Engineer: A lone arginine on a helix stands out in this site on a MoaD/ThiS family protein from Actinomycetes. The binder is an antibody Fv, numbered sequentially along each chain.

Target: MPHLIVPGSWHNVTSGKVRSELPAANLRELLDTFVRSHPEAGYRLYSPAGELLPYHLFLVDGEQVPRTTPADDVELAPGSRVEIIAPLAGG

Starting design: VH: QVQLVQSGAEVKKPGASVKVSCKAFGYNFTYSIIHWVRQAPGQGLEWVGWIVIKINATNYAQKFQGRVTMTRDTSISTAYMELSRLRSDDTAVYYCARTDVSDDTDMIWGQGTMVTVSS VL: DIQMTQSPSSVSASVGDRVTIACRASESIYDDLNWYQQRPGKAPQLLIYAANNLASGVPSRFSGSGSGTDFTLTINSLQPEDFATYYCQQGYPGSMTFGGGTKLEIK

Here is the predicted structure of the unmutated complex.
């Protein structure tokens, strides 16, 4: 299963759990599955209308996902590492 | 431990450019996000932008778009902020600050660099 | 742009007092609100992240609360070293703004 690593500043919405293994074939599915497990994390990832917020930086296996690439198009392999980078001053 | 040491004070004329350096001491420079924040004399804090060192990704406050460039040289663990077309209201202390890419709750600040812009 | 309004702009208090500083966002920022302390002549330091979490090494007399648009920083037993200016900062994506600051003066 892919691994998701979220910023430490998300402590309140993850009950301190910053690493998760979640079933997903792509980045969008990984984030959706994460939010189902942690509903209060939804506002950090999605607009009120349900659109993925465009300013997050994602690393997949150490490489940046281009900000213009739809999350649905970012395929994940078994054991893929996905990191969300949210600078503290910029959220 | 990580420590940030900034370059010395600068005095500039309007229309010039300034380049402030921020040298990191420690093992995690590549895994750093370097933030730049300024403070005019007697005023509050103002965010200028950040750079994610590992991937060279930058984000600038709208006010500074087109005038600021943030760069880094990983071989000497140093980040830079360059501000061009200076005007008197750019007079401020410019701080760099560091967070870890994976732990954004541990923030270290440089000592600040005074930039004075006067005729 | 999200505007951050701090109040009061300054407060004067005695050692041992409880002090509360307010921060209001112009629109909901959920819990994405940070607090910074800046002692005179020093760089700022992160005090509280995500509205109510203490940064490493911050004394337990500091606390933060709020969500949405209204946030508070509380110092429960003011110490001499707490003489500083305090800033809130929204981290909600697409906008990064500091409040105007609250100067805490020790009587």
């Amino acid at each position: 299963m892919p691994h998701l690593i979220v910023p430490g500043s998300w402590h309140n919405v993850t009950s301190g759990k910053v690493r998760s293994e979640l079933p997903a074939a792509n980045l969008r599915e990984l984030l959706d599955t994460f939010v189902r497990s942690h509903p209060e994390a939804g506002y950090r990832l999605y607009s009120p209308a349900g659109e993925l917020l465009p300013y997050h930086l994602f690393l997949v296996d150490g490489e940046q996902v281009p900000r213009t690439t739809p999350a649905d198009d970012v395929e994940l392999a078994p054991g893929s590492r996905v990191e969300i980078i949210a600078p503290l001053a910029g959220g | 431990q990580v420590q940030l040491v900034q370059s010395g004070a600068e005095v500039k004329k309007p229309g010039a450019s300034v380049k402030v350096s921020c040298k990191a001491f420690g093992y995690n420079f590549t895994y750093s996000i370097i933030h730049w924040v300024r403070q005019a004399p007697g005023q509050g804090l103002e965010w200028v932008g950040w750079i994610v060192i590992k991937i060279n990704a930058t984000n600038y406050a709208q006010k500074f778009q087109g005038r600021v460039t943030m760069t880094r040289d990983t071989s000497i663990s140093t980040a830079y902020m360059e501000l061009s077309r200076l005007r008197s209201d750019d007079t401020a202390v410019y701080y760099c600050a560091r967070t870890d890419v994976s732990d954004d709750t541990d923030m270290i600040w440089g000592q600040g660099t005074m930039v004075t812009v006067s005729s | 742009d999200i505007q951050m309004t701090q109040s009061p702009s300054s407060v004067s208090a005695s050692v041992g007092d409880r002090v509360t500083i307010a921060c209001r966002a112009s629109e909901s920022i959920y819990d994405d609100l940070n607090w910074y302390q800046q002692r005179p002549g020093k760089a700022p330091q992160l005090l509280i992240y995500a509205a109510n979490n203490l940064a490493s090494g911050v004394p337990s007399r500091f606390s933060g609360s709020g969500s949405g648009t209204d946030f508070t920083l509380t110092i429960n037993s003011l110490q001499p070293e707490d003489f500083a200016t305090y800033y809130c900062q929204q981290g909600y994506p697409g906008s990064m703004t500091f409040g105007g600051g609250t100067k805490l003066e020790i009587k």

Analyst: That is the target's Arg44, which forms salt bridges with light Asp31 and Asp32. Heavy CDR-H3 lies against target Gly8, Ser9 and Ile85. Every structure and outcome here is computed, with nothing measured.

Engineer: How would you describe the impact of light Y92F on binding?

Analyst: Negligible, the predictions suggest. The tyrosine only grazes target Tyr43, Leu53 and Gly90. Phenylalanine, lacking the hydroxyl, rests against Tyr43 to no clear advantage, so tyrosine stays.

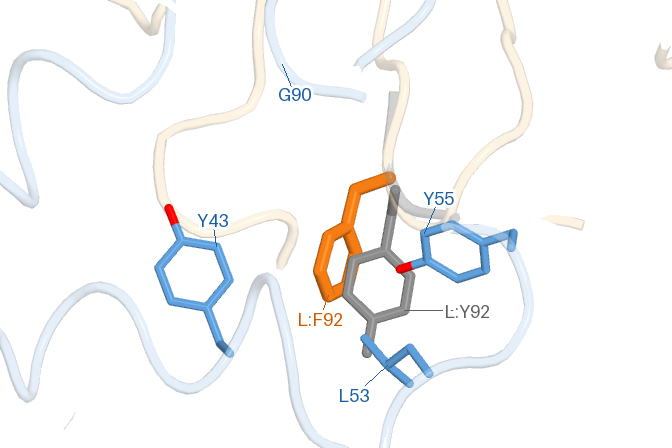
Light Y92F, with the old side chain gray, the new one orange, and target Tyr43, Leu53, Tyr55 and Gly90 blue. Throughout, dashed lines are the polar contacts of just the one model drawn; the text goes by what most predictions agree on, which may be fewer bonds.

Engineer: Is heavy D104L/light D31E bad news for binding?

Analyst: Yes, predicted binding worsens. Heavy Asp104 hydrogen-bonds to target Gly8 and Ser9, which a leucine side chain cannot do, and glutamate lengthens the light residue facing target Asn12, Tyr43 and Arg44. The mutant cannot be placed reliably, and neither edit can be blamed alone. Both are dropped.

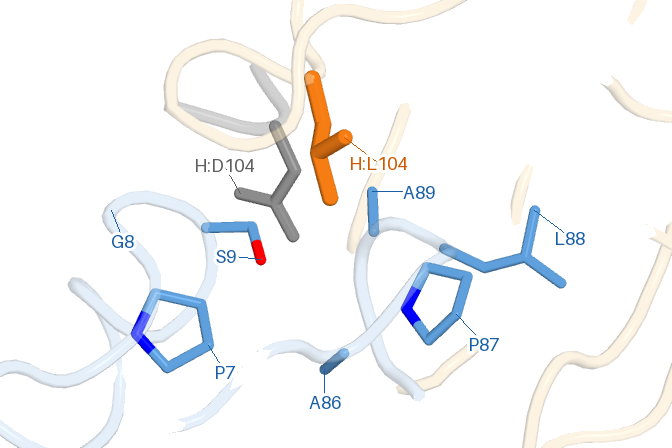
Heavy D104L beside target Gly8, Ser9 and Pro87.

Engineer: Does light N34M sacrifice binding strength?

Analyst: No, predicted strength is preserved. Asparagine skims target Leu88, while methionine reaches the terminal Gly91. That brings no gain, so asparagine stays.

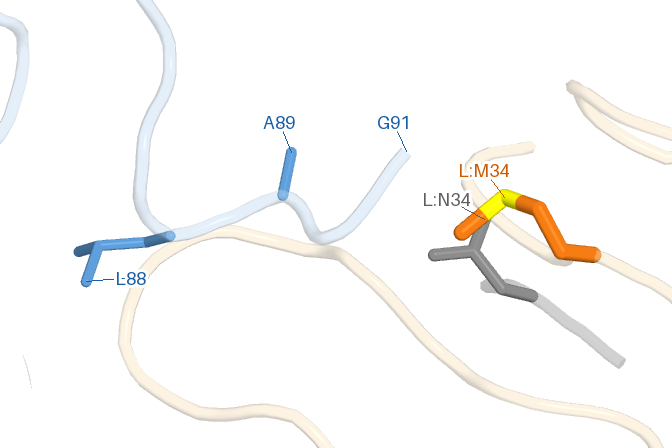
Light N34M with target Leu88, Ala89 and Gly91.

Engineer: Any binding benefit from light A50S?

Analyst: No predicted benefit, and no harm. The backbone still bonds to target Asn12, and the new hydroxyl bonds to the Ser9 backbone, perhaps merely replacing a bond to water. The edit is left out.

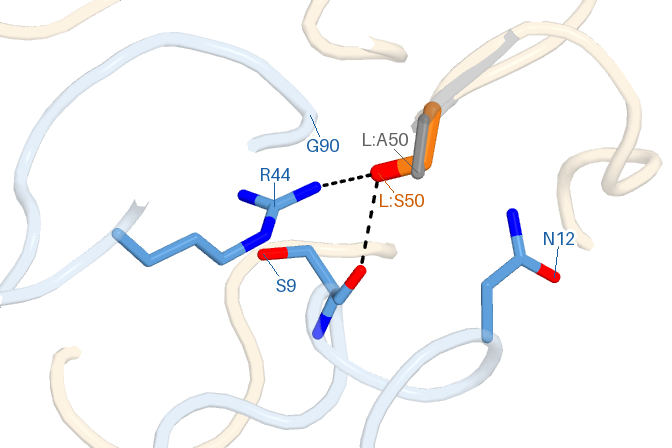
Light A50S near target Ser9 and Asn12.

Engineer: For heavy S102I, which way does binding move, if at all?

Analyst: Upward: predicted binding improves. Serine hardly meets target Gly8, whereas isoleucine packs against Ile5 and makes a backbone-to-backbone hydrogen bond with Gly8. The branched, nonpolar side chain probably suits this hydrophobic spot on the strand. This mutant becomes the best design so far.

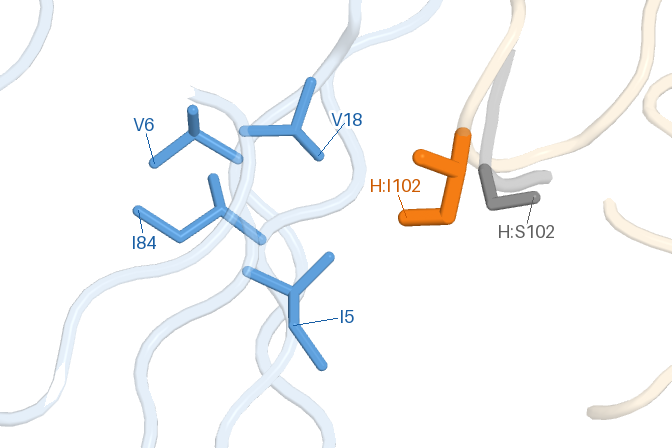
Heavy S102I with target Ile5, Val6, Val18 and Ile84.

Engineer: What impact does heavy V101I have on top of that?

Analyst: Positive, by prediction. Valine only brushes target Ile85 in this design, and isoleucine's extra carbon appears to close the gap. Heavy Lys54 also comes against target Gly62. The edit is carried forward.

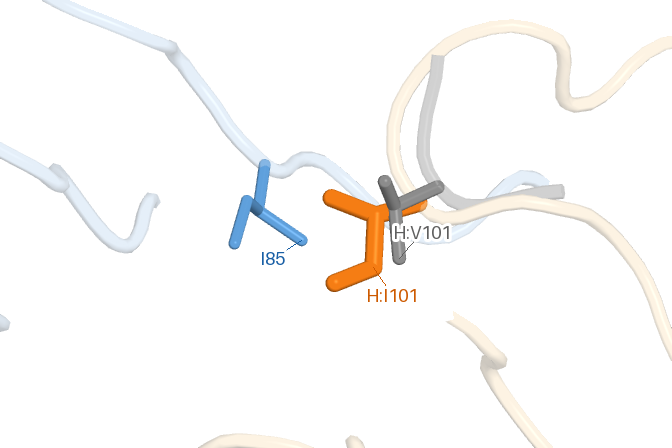
Heavy V101I beside target Ile85.

Engineer: Is heavy I102W/light G94I bad news?

Analyst: Yes, predicted binding is far worse. Tryptophan gains a hydrogen bond to target Glu83 but gives up Ile5, while light Ile94 settles against target Tyr55. Despite gains elsewhere, heavy Asp104 loses its bond to target Gly8, and light Ala50 its bond to target Asn12. The bulky ring may displace CDR-H3, but this mutant cannot separate the edits. Neither is kept.

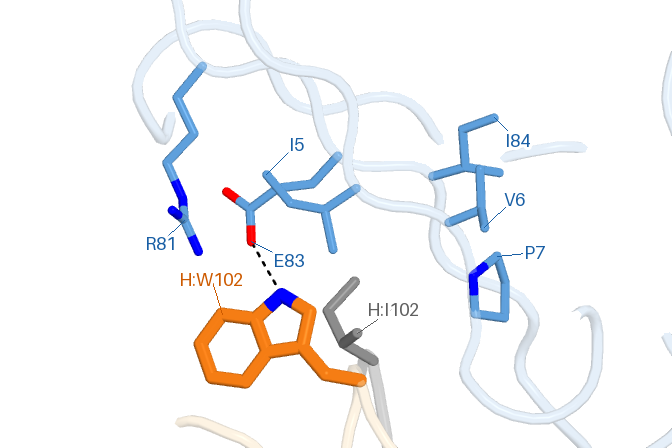
Heavy I102W with target Ile5, Arg81 and Glu83.

Engineer: Does light G94E cost any strength?

Analyst: No, computed strength holds level. Glutamate lies against target Tyr55, which glycine scarcely reaches, but the added contact earns nothing here. The best design so far keeps glycine.

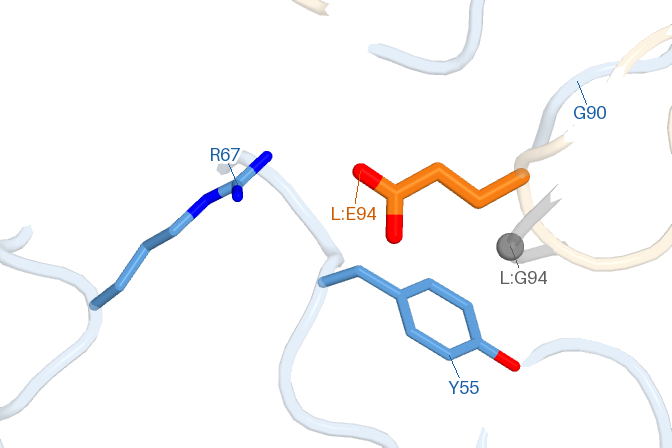
Light G94E near target Tyr55, Arg67 and Gly90.

Engineer: Any benefit from heavy I102Y?

Analyst: None. It's a predicted liability. Tyrosine keeps the backbone bond to target Gly8 and hydrogen-bonds to Glu83, but loses the Ile5 packing. Heavy Lys54 also leaves target Leu59 and Gly62, suggesting that the ring shifts the fit. Isoleucine stays.

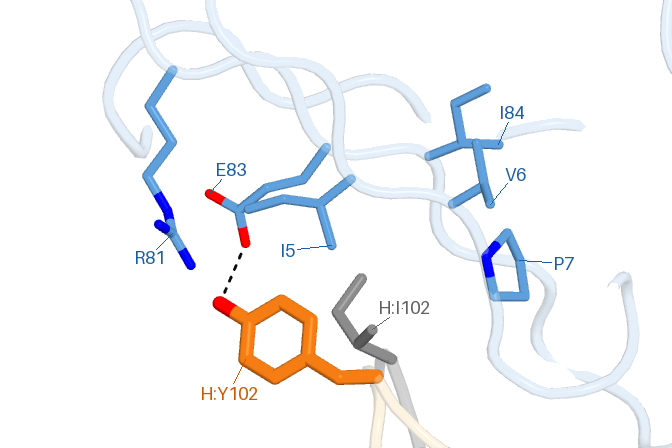
Heavy I102Y beside target Ile5, Pro7 and Glu83.

Engineer: For light D31N, what is the direction of any change?

Analyst: No change is predicted. Neutral asparagine trades the salt bridge with target Arg44 for a hydrogen bond, keeps Tyr43 and loses the bond to Asn12. The charge seems dispensable, perhaps because light Asp32 is next door. The edit is not adopted.

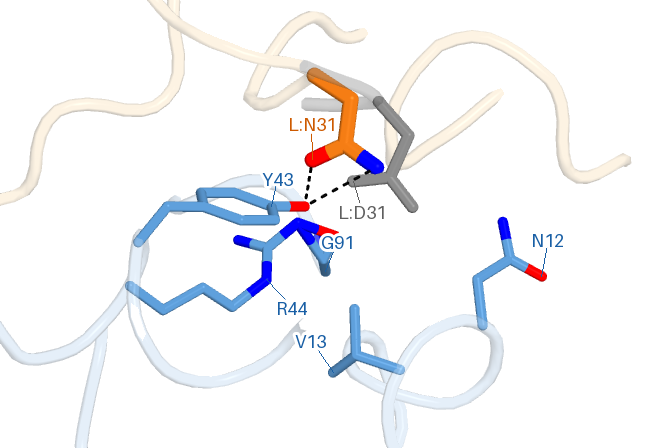
Light D31N with target Asn12, Tyr43 and Arg44.

Engineer: How would you describe the impact of light N52L?

Analyst: Most likely negligible, as modelled. Leucine cannot keep asparagine's hydrogen bond to target Asn12, but that residue has other light-chain partners, which may cushion the loss. Asparagine remains.

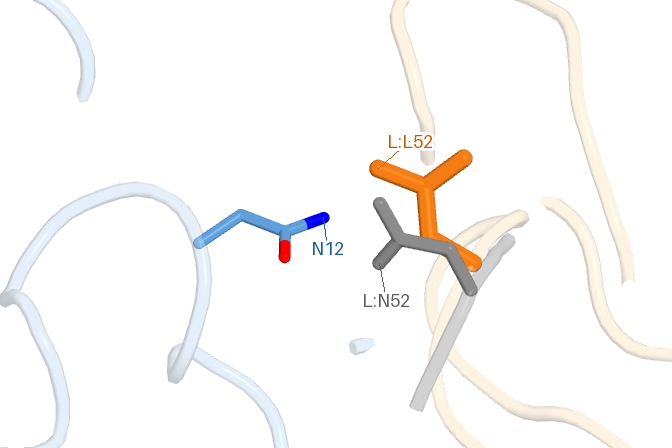
Light N52L beside target Asn12.

Engineer: Is heavy T105S bad news for binding?

Analyst: Yes, binding is expected to weaken. Threonine sits against target Ser9, while serine, a methyl group smaller, finds no lasting contact. Heavy Asp104 also loses its bond to target Gly8, so the methyl may steady this part of the loop. Threonine is retained.

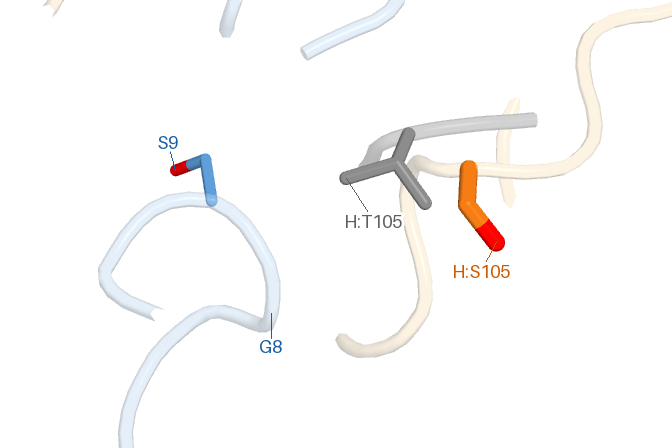
Heavy T105S with target Gly8 and Ser9.

Engineer: Does light Y49T sacrifice strength?

Analyst: No, modelled strength is about the same. This framework position still meets target Ser9 and now also Leu88, while light Asn53 loses its bond to target Asn12. The changes may cancel, and tyrosine stays.

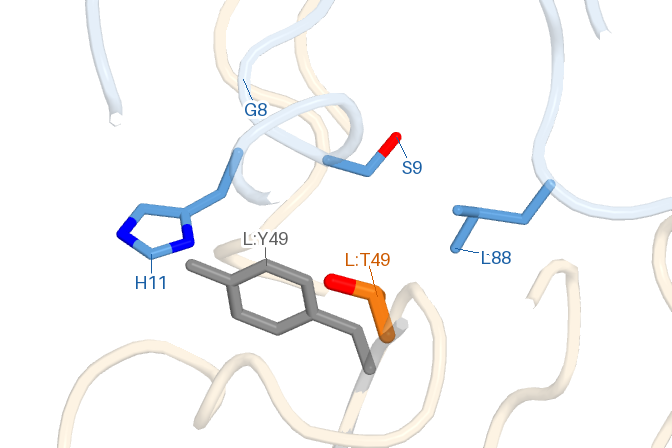
Light Y49T near target Ser9, His11 and Leu88.

Engineer: Any binding benefit from light P93G/G94E?

Analyst: Yes, a large predicted benefit. Packing against target Tyr55 passes from light position 93 to Glu94. The backbone of the target's tail gains hydrogen bonds: Pro87 with heavy His35, Gly90 with light Asn34, and Gly91 with heavy Met107. Light Asp31 loses its bond to target Tyr43. Since G94E alone is neutral, P93G appears to matter, by itself or in combination, perhaps because replacing rigid proline lets CDR-L3 relax. This is now the best design so far.

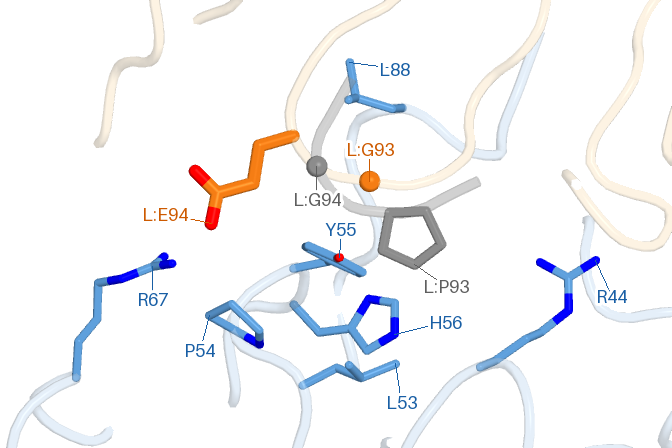
Light P93G/G94E with target Pro54, Tyr55, Arg67 and Leu88.

Engineer: For heavy I101Q, which way does binding go, if either?

Analyst: Downward: predicted binding deteriorates. Glutamine still touches target Ile85, but its polar amide is probably a poorer match for that hydrocarbon. Heavy Met107 also loses its backbone bond to target Gly91. The edit is dropped.

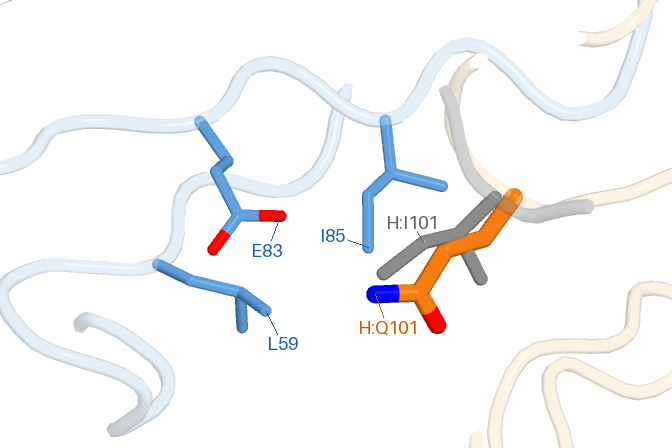
Heavy I101Q beside target Leu59, Glu83 and Ile85.

Engineer: What is the impact of heavy I102Y with the light-chain edits in place?

Analyst: Strongly negative, by prediction. Here tyrosine retains the packing on target Ile5 while bonding to Glu83, so losing Ile5 cannot be the whole explanation. Heavy Asp104 loses its bond to target Gly8 and its contact with Gly90. Heavy Lys54 leaves target Gly62, as in every mutant with a ring at heavy 102, which suggests that bulk there disturbs the wider interface.

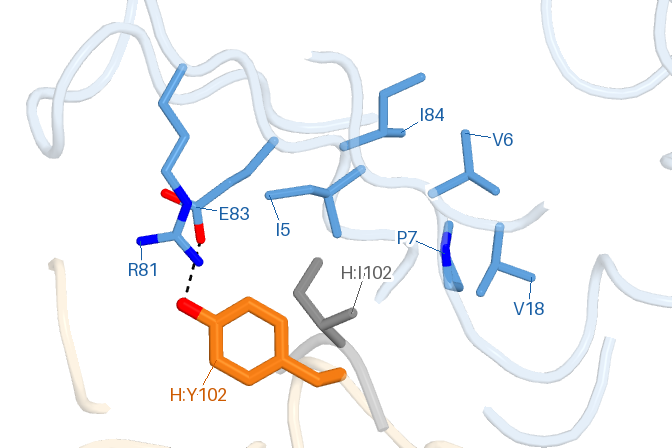
Heavy I102Y with target Ile5, Val18 and Glu83.

Engineer: Which design is best overall?

Analyst: The one with heavy V101I/S102I and light P93G/G94E. It is predicted to bind far better than the start, with a confidently modelled interface.

Final design: VH: QVQLVQSGAEVKKPGASVKVSCKAFGYNFTYSIIHWVRQAPGQGLEWVGWIVIKINATNYAQKFQGRVTMTRDTSISTAYMELSRLRSDDTAVYYCARTDIIDDTDMIWGQGTMVTVSS VL: DIQMTQSPSSVSASVGDRVTIACRASESIYDDLNWYQQRPGKAPQLLIYAANNLASGVPSRFSGSGSGTDFTLTINSLQPEDFATYYCQQGYGESMTFGGGTKLEIK

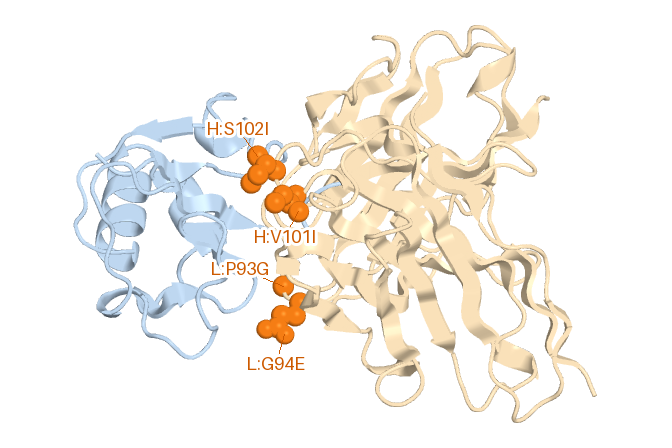
The whole final complex, with the target pale blue, the binder pale orange and the side chains that differ from the start as orange spheres.

Engineer: What does this target want from a binder?

Analyst: The predictions favor isoleucine at heavy 101 and 102, giving branched hydrocarbon against target Ile85 and Ile5. They favor threonine at heavy 105 and probably aspartate at heavy 104, to hold target Gly8 and Ser9. In the light chain they favor Gly93 with Glu94 beside target Tyr55, a pairing that comes with hydrogen bonds along the target's tail.

Around these, heavy Trp50 covers target Leu57, Pro87 and Leu88, and polar light-chain residues meet target Asn12 and Arg44. The single edits at light 31, 34, 49, 50, 52 and 92 change little, so an extra contact is no assurance of a gain. The changes to avoid, by these predictions, are a large aromatic ring at heavy 102, a polar amide at heavy 101, and loss of the methyl at heavy 105.